# Nanobody variants against the chaperone modulatory protein CbpM

The target is the chaperone modulatory protein CbpM from Gammaproteobacteria.

Target sequence: MTEHYFKLSLTDICVAVRLPEAVFVELVQHDIVRPLGAEPAQWVFDTSMLAIAQRAARLHRDLELDWAAVAIVEKLIEQREQLQSENQLLRQQLDRFLDESRNF

Starting nanobody (the binder), numbered sequentially along its chain: QVQLVETGGGLVQAGGSLRLSCAASGNISNIVINGWFRQAPGKQRELVAAIFLSGSINYADSVKGRFTISRDNTKGSVYLQMNSLKPEDTAVYYCAANSLNILDRVYDYWGRGTQVTVSS

Co-folded model of the target and the binder:
Amino acid sequence: MTEHYFKLSLTDICVAVRLPEAVFVELVQHDIVRPLGAEPAQWVFDTSMLAIAQRAARLHRDLELDWAAVAIVEKLIEQREQLQSENQLLRQQLDRFLDESRNF
Amino acid sequence: QVQLVETGGGLVQAGGSLRLSCAASGNISNIVINGWFRQAPGKQRELVAAIFLSGSINYADSVKGRFTISRDNTKGSVYLQMNSLKPEDTAVYYCAANSLNILDRVYDYWGRGTQVTVSS
């Protein structure tokens, strides 16, 4: 569903969201973004992480939330999005069932 | 809000060269990644080359050493120089851009594509 065609290094994503690398490492340490790779030099990000990182930085900067609070907000947003996707899937399944029963 | 238009496609003999251009218009200040993709008939669209806001460049293995992506940051134009073309490079080539707006939304923009045909 999302476009995961691009693989971004730590430098690439930091330039894109205008964060110093040291601050971005805190985003990873707080589990706000979860790149592949064991070490910062090996980390690989995708474009879905761009929006998450920018929003996290905006929450930190504009609402003066510390990174721990930002992590809680980001986790709640992720859970809400997952529930919305599950609700959509269930509605589609119900609609298919109701359409089949109308031919009854 | 971003429109991408490819030019420079056409028919070329194997071993020849083409230069693709991608003109961008609209709110191009939020673009953080530019890329070229291609899709041959019956195949999936694949990444050919990407250039990041950082200046980093990534190529598909099949085109390394033959293709060069570049970007004019002043105009927002993106180019793909294709040298030593092979029949397997025949495809529709798409210009693409990924943007990140101030409302934390990522958008993908695609051009309509330009046909590149390499005859043997």
């Amino acid at each position: 569903m999302t476009e995961h065609y691009f693989k971004l290094s730590l430098t690439d994503i930091c330039v894109a969201v205008r964060l110093p690398e040291a601050v971005f490492v805190e985003l990873v340490q707080h589990d706000i973004v979860r790149p592949l790779g064991a070490e910062p030099a090996q980390w690989v990000f995708d474009t879905s992480m761009l929006a998450i990182a920018q929003r996290a930085a905006r929450l930190h900067r504009d609402l003066e939330l510390d990174w721990a609070a930002v992590a809680i907000v980001e986790k709640l947003i992720e859970q809400r999005e997952q529930l919305q996707s599950e609700n959509q899937l269930l509605r589609q399944q119900l609609d298919r069932f109701l359409d089949e029963s109308r031919n009854f | 809000q971003v429109q991408l238009v490819e030019t420079g496609g056409g028919l070329v003999q194997a071993g020849g060269s083409l230069r693709l251009s991608c003109a961008a218009s609209g709110n191009i200040s939020n673009i953080v990644i530019n890329g070229w993709f291609r899709q041959a008939p019956g195949k999936q669209r694949e990444l050919v080359a990407a250039i990041f806001l950082s200046g980093s460049i990534n190529y598909a293995d099949s085109v390394k050493g033959r293709f060069t992506i570049s970007r004019d940051n002043t105009k927002g134009s993106v180019y793909l120089q294709m040298n030593s073309l092979k029949p397997e490079d025949t495809a529709v080539y798409y210009c693409a851009a990924n943007s990140l707006n101030i409302l934390d939304r990522v958008y993908d923009y695609w051009g309509r594509g330009t046909q590149v045909t390499v005859s043997s």

All structures and binding effects here were computed, and none has been tested experimentally.

## CDR2 and the target's D12

The first variant, S54T/D108N, was predicted to bind much worse than the starting design. Binder S54 in CDR2 had hydrogen-bonded to target D12 and rested against V15, while binder D108 in CDR3 had no stable contact. The variant could not be placed reliably on the target. Threonine keeps the hydroxyl, so its extra methyl may have crowded the site, but either swap could have been responsible.

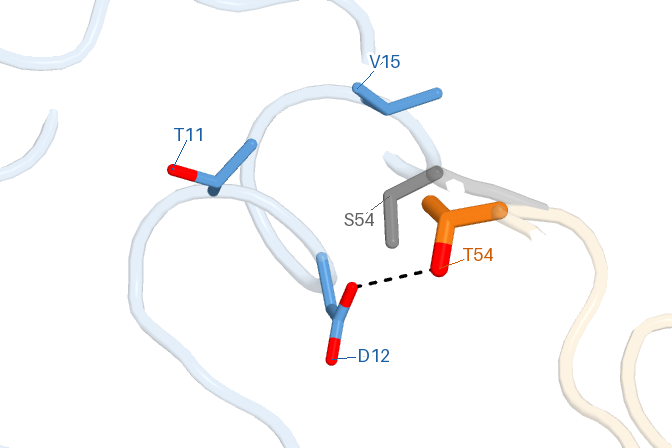
S54T near target T11, D12 and V15, with the old side chain in gray, the new one in orange and target residues in blue. Throughout, dashed lines are the polar contacts of just the one model drawn; some don't hold up in repeat predictions, and the text doesn't count them.

S54W/S56K was predicted to be strongly deleterious. Both binder serines had donated hydrogen bonds to target D12, an arrangement that suits an acidic side chain well. No dependable binding mode emerged. Lysine could in principle pair with aspartate, but two much larger residues probably could not reproduce that close fit.

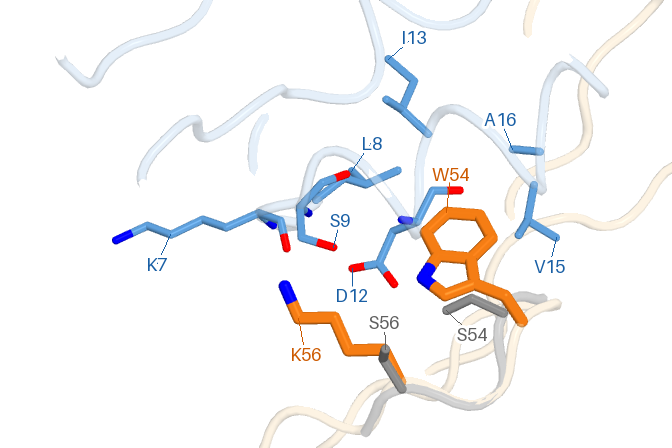
S54W/S56K overlaid on the earlier pose, near target D12, V15 and A16.

With F52K alone, the nanobody was predicted to bind far worse. The ring of binder F52 had lain against target F6, K7 and D12, and without it the pose was uncertain. A flexible, charged chain was apparently a poor substitute for that broad, flat surface, even with an aspartate nearby.

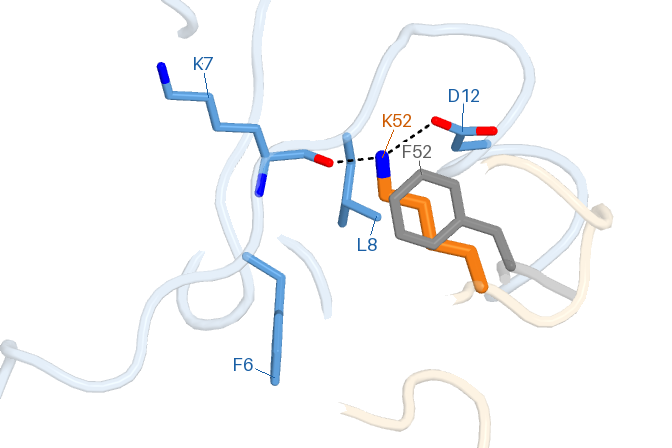
F52K beside target F6, K7, L8 and D12.

F52H/L53I was also predicted to be highly deleterious. It put a smaller, more polar ring in place of binder F52 and shifted the branch point of L53, which had touched target V15. Both swaps may have loosened the nonpolar fit of CDR2, but no trustworthy complex was available to distinguish them. The starting design remained the incumbent.

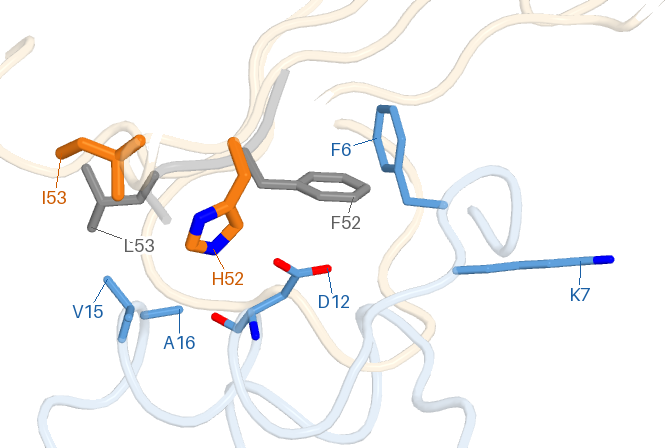
F52H/L53I superimposed on the earlier pose, with target F6, K7, D12 and V15.

## CDR3, the target's Q54 helix and neighboring contacts

N98D/N101L/I102V/D104Y was predicted to bind much worse. In CDR3, N98 had touched target T47, the backbone of N101 had hydrogen-bonded to target Q54, and I102 had only grazed Q54. Binder D104 had done the most, with a hydrogen bond to target Q54, contact with R55 and a salt bridge to R58. Losing that charge pair was a plausible cost, although the variant's placement was too uncertain to confirm it.

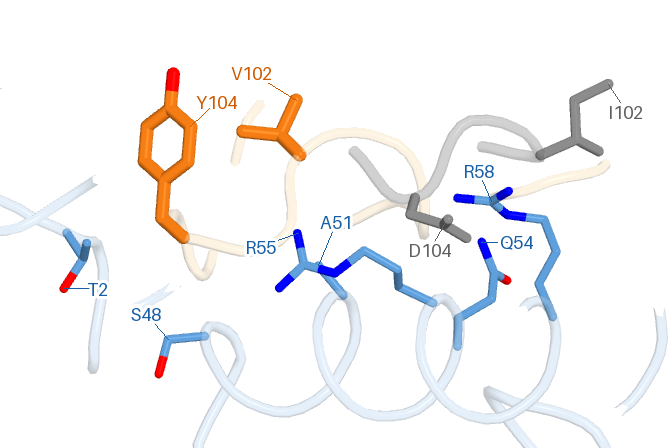
D104Y and I102V laid onto the earlier pose, near target Q54, R55 and R58.

I102P was predicted to be beneficial and became the incumbent. Where the binder's isoleucine had scarcely reached target Q54, the proline's backbone formed a hydrogen bond with target R58. Binder N98 lost its contact with target T47. Proline restricts backbone motion, so it may have held CDR3 in a shape that presented a carbonyl to the arginine.

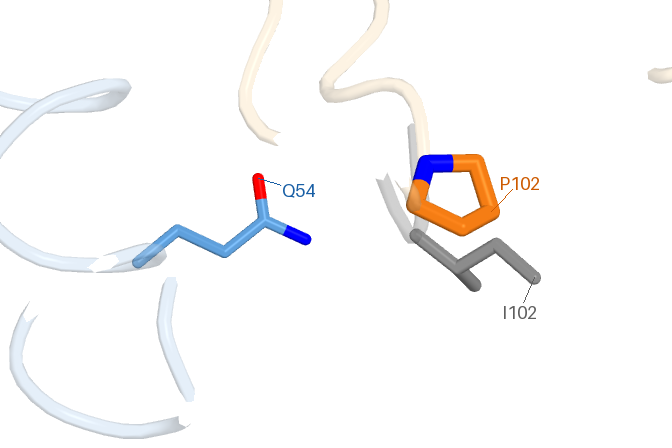
I102P next to target Q54.

Added to this incumbent, L100Y was predicted to bind far worse. Binder L100 had nestled against L50 and Q54 on a target helix, and the tyrosine version found no convincing pose. A large, rigid ring with a polar tip probably fitted poorly in a space suited to leucine.

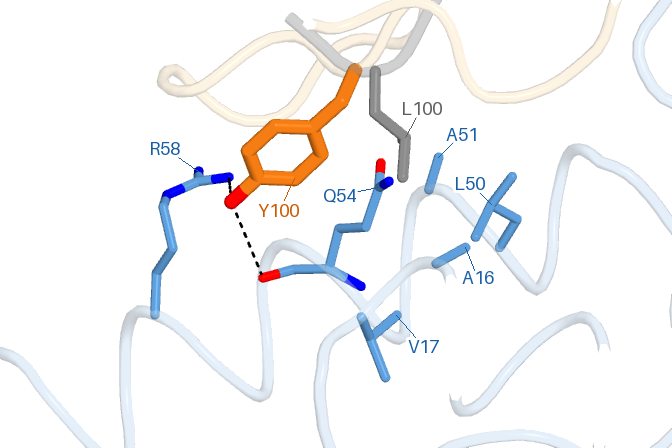
L100Y among target V17, L50, A51 and Q54.

The combination G35N/F52K/A97H/D104S was predicted to be strongly deleterious. Binder G35 and A97 had made no lasting target contact, but F52 had covered target F6 and D12, and D104 had touched target R55 and paired with R58. No reliable complex resulted. F52K had already been costly by itself, so this variant said little about the other swaps.

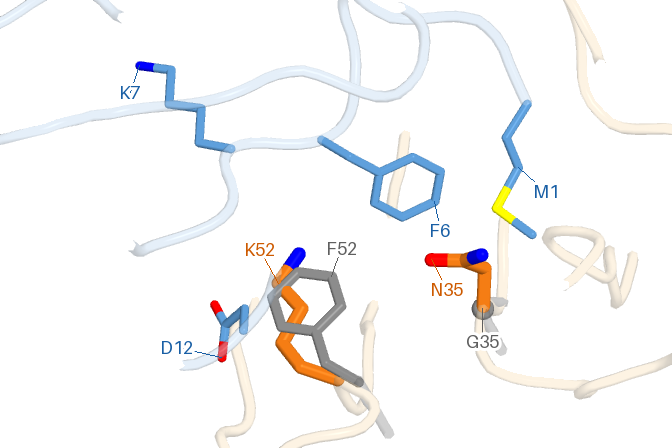
F52K and G35N overlaid on the earlier pose, with target F6, K7 and D12.

The L100N variant was predicted to bind much worse, and its position on the target was unresolved. Asparagine is close to leucine in size but would offer a polar amide to target L50. Together with L100Y, this suggested that the site needed both nonpolar character and the right shape.

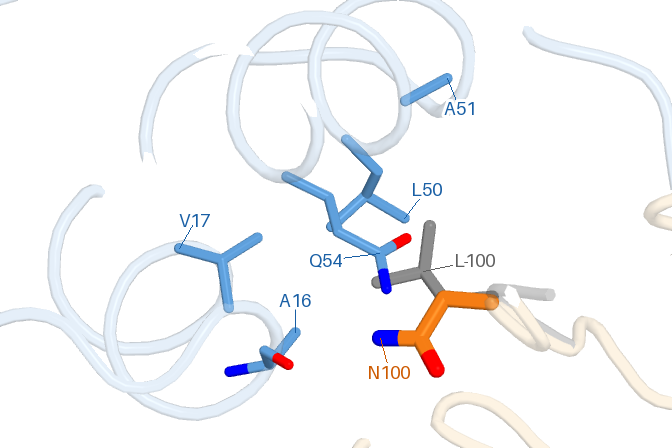
L100N superimposed on the earlier pose, near target V17, L50, A51 and Q54.

A50P/F52L/N101M/D108N was predicted to be highly deleterious. Binder A50 and F52 had both met target F6, whereas N101 only brushed target Q54 and D108 only brushed target M1 and T2. Proline may have distorted the strand leading into CDR2, and leucine removed the aromatic ring. Without a credible pose, neither explanation could be singled out.

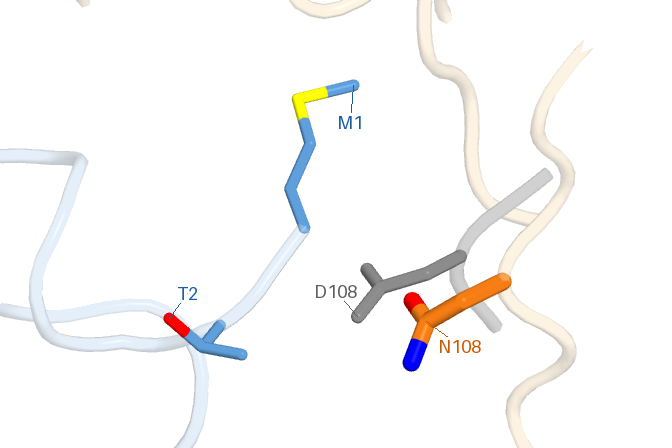
D108N laid onto the earlier pose, beside target M1 and T2.

N98V/S99R was predicted to bind far better and took over as the incumbent, with I102P retained. Binder N98 had been only marginally in touch with target T47, while valine sat against both T47 and F6. Position 99 had no steady contact as either serine or arginine. Extending the nonpolar surface around target F6 was the likeliest explanation, although the valine was never tried without the arginine.

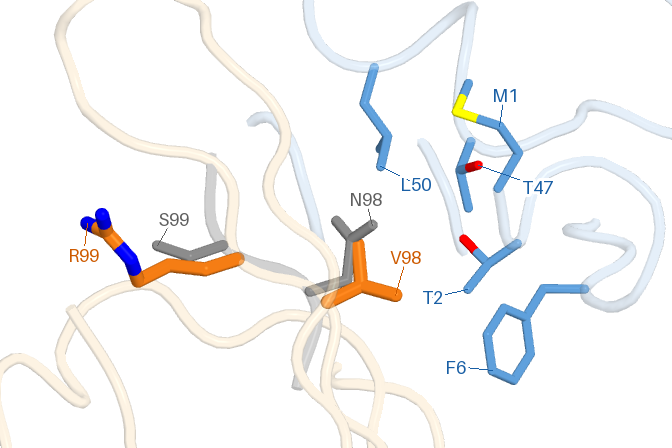
N98V/S99R with target T2, F6, T47 and L50.

## The target's D12 and V15 patch and the flanking sites

On this new background, S54Y was predicted to be strongly deleterious. The tyrosine kept contact with target V15 and hydrogen-bonded to R18, but gave up the serine's bond to D12. Binder S56 also lost D12, while binder V32 and L53 lost target A16 and V15, respectively. New contacts appeared, including a hydrogen bond from binder N58 to target D12, but they apparently could not compensate for the rearrangement around the larger ring.

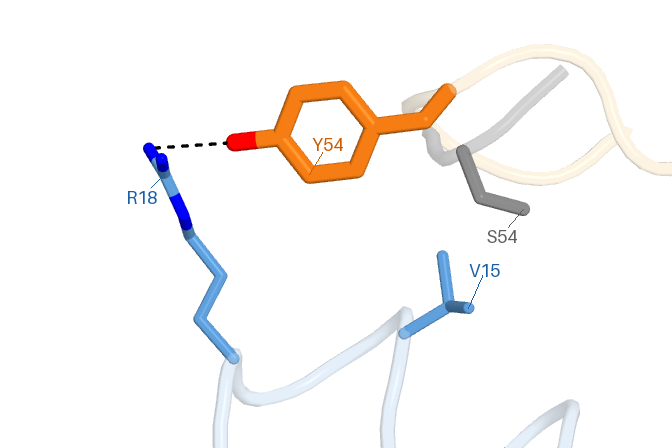
S54Y near target V15 and R18, with the old binder laid onto the new pose.

I33L/S56N/L100E/D104I was predicted to bind far worse. In the incumbent, I33 lay against target F6 and L8, S56 bonded to target D12, L100 sat among target V17, L50, A51 and Q54, and D104 engaged target Q54, R55 and R58. The variant had no well-defined pose. It put a charge at a largely nonpolar site and removed one from a salt bridge, either of which could have hurt.

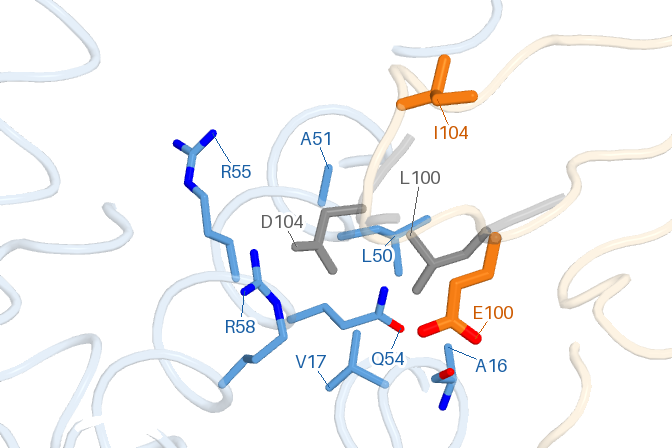
L100E and D104I overlaid on the earlier pose, with target V17, L50, Q54, R55 and R58.

The single swap S54I was predicted to bind much worse. Isoleucine still touched target V15 but could not hydrogen-bond to D12, and no other contact changed. This was the clearest sign that the serine's hydroxyl mattered, though added bulk may also have contributed.

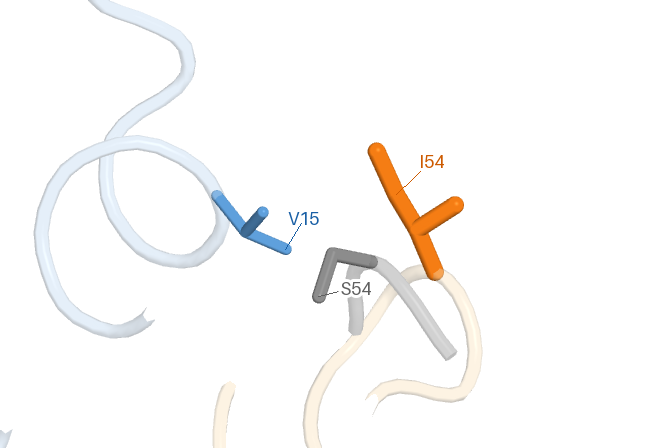
S54I beside target V15, with the old binder superimposed on the new pose.

S54L/S56R/V106I/D108H was predicted to be highly deleterious. Leucine at binder position 54 lost the bond to target D12, although R56 formed a salt bridge there and touched T11. Binder I106 kept the valine's contacts with target L50 and A51. Binder H108 traded hydrogen bonds to target T2 for one to T47 and a contact with E3.

The binder's framework residues R45 and W110 gained target Y5, but its V32 lost target A16, its L100 lost V17, and its L53 moved from V15 to R18. A new salt bridge was evidently not enough to offset the other changes.

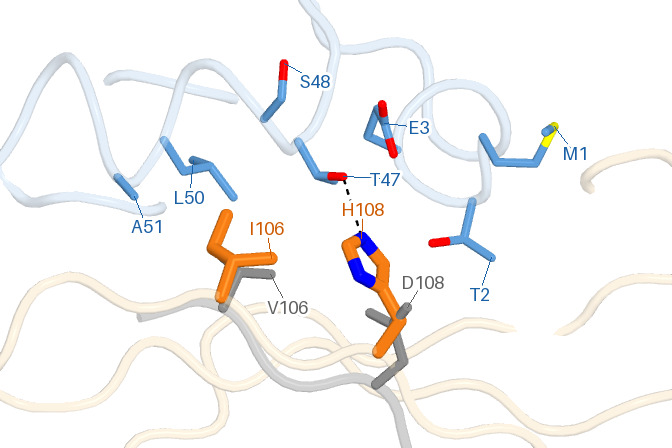
V106I and D108H near target T2, E3, T47, L50 and A51.

N30G/F52Y/L100I/D104Y was predicted to bind worse. Binder position 30 stayed out of contact. Y52 kept target L8 and D12, added F6 and hydrogen-bonded to the K7 backbone. In CDR3, however, I100 retained only target L50, and Y104 lay against target Q54, R55 and R58 without the aspartate's hydrogen bond or salt bridge. Binder N101 also lost its backbone bond to target Q54. These losses probably outweighed any benefit from Y52.

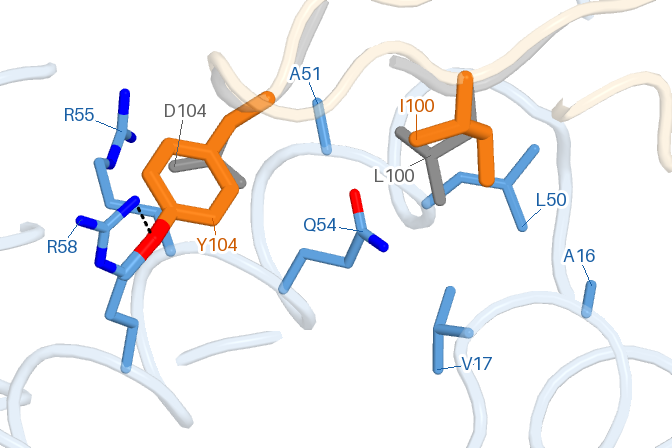
D104Y and L100I with target V17, L50, A51, Q54, R55 and R58.

V32F/S56G was predicted to be strongly deleterious. In CDR1, the phenylalanine kept target A16 and reached T47 and L50, while glycine in CDR2 gave up the hydrogen bond to target D12. Binder N30 gained a bond to target R18, and binder R45 and L47 engaged Y5. Meanwhile, binder I33, N101 and V106 lost target L8, Q54 and L50, respectively. The ring may have displaced its neighbors, but its effect could not be separated from the missing hydroxyl.

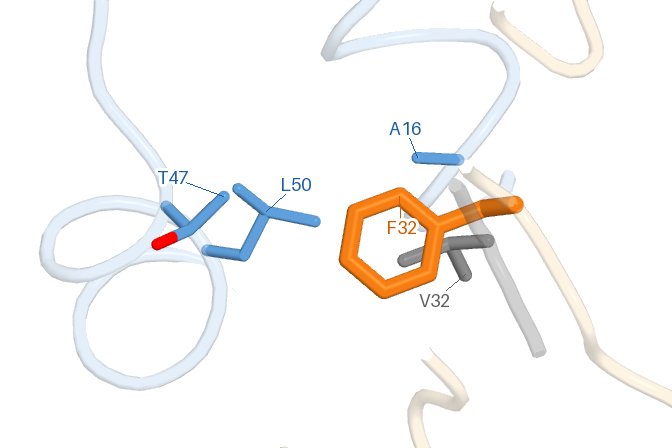
V32F among target A16, T47 and L50.

## The loop edges and the target's Y5 and F6

I57T/N58D/N101D/L103N was predicted to bind better and became the incumbent. Binder positions 57, 58 and 103 had no persistent target contact before or after, and D101 kept the backbone hydrogen bond to target Q54. The only gain was between binder framework residue L47 and target Y5. The contacts did little to explain the result, though more polar residues may have suited these peripheral positions.

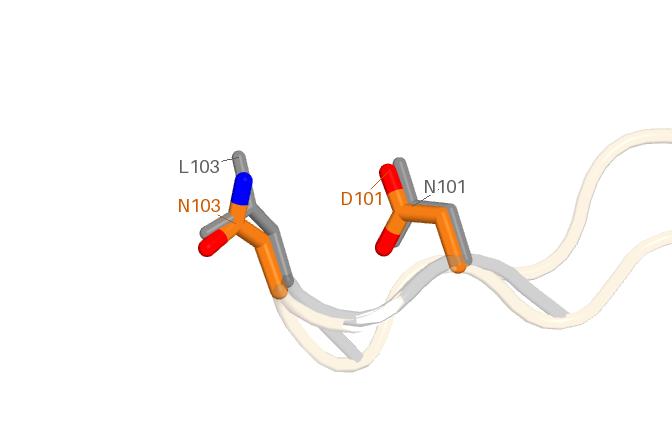
N101D and L103N, with no target residue close enough to be drawn.

A50E was predicted to be deleterious and was not kept. The glutamate still touched target F6, as the binder's alanine had, but binder L47 lost its contact with that ring. A longer, charged side chain probably disturbed the nonpolar cluster there.

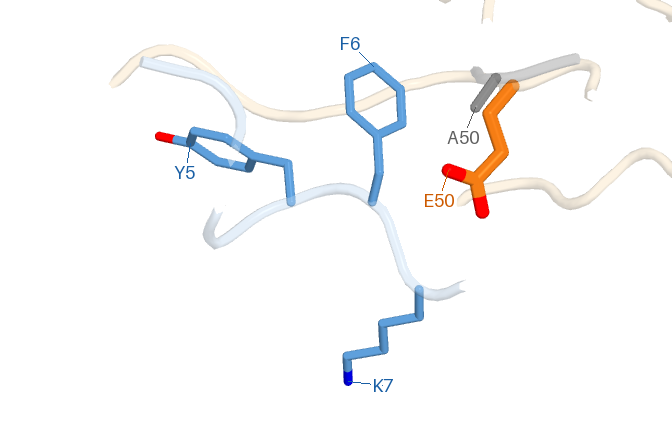
A50E near target Y5, F6 and K7.

## What CbpM wants from a binder

The best design carried I57T/N58D/N98V/S99R/N101D/I102P/L103N. It was predicted to bind far better than the starting nanobody, with a confidently modeled interface.

Final sequence: QVQLVETGGGLVQAGGSLRLSCAASGNISNIVINGWFRQAPGKQRELVAAIFLSGSTDYADSVKGRFTISRDNTKGSVYLQMNSLKPEDTAVYYCAAVRLDPNDRVYDYWGRGTQVTVSS

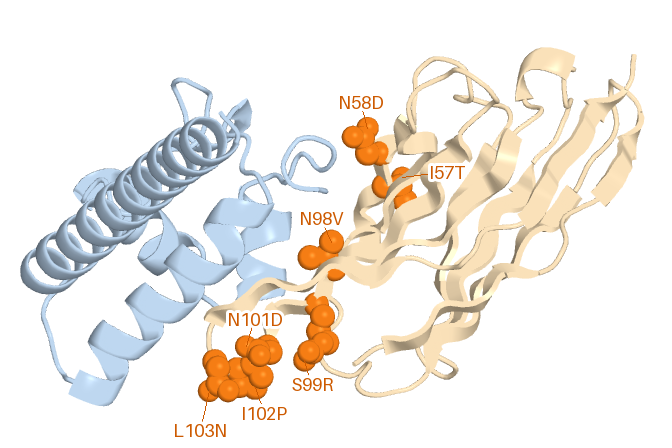
The final complex, with the target in pale blue, the binder in pale orange and side chains that differ from the start as orange spheres.

The predictions favored nonpolar cover for target Y5, F6 and L8, supplied by binder I33, F37, L47, A50, F52 and V98. Position 50 did better small and uncharged. Phenylalanine remained the supported choice at 52, with tyrosine unresolved because it was tried only alongside other swaps.

At target D12, the models preferred small hydroxyl side chains, binder S54 and S56, with binder L53 and V32 covering the adjacent V15 and A16. Along the target's Q54 helix, they favored leucine at binder position 100 and proline at 102. Aspartate at 104, paired with target R58, also looked worth keeping, as did binder D108 at the target's N-terminus, although neither was changed alone.

The predictions argued against bulk at binder position 54, charge beside target F6, and polar or aromatic replacements for binder L100. Extra contacts were generally not favored when they came at the expense of the hydrogen bonds to target D12 or the fit of CDR3 against the helix.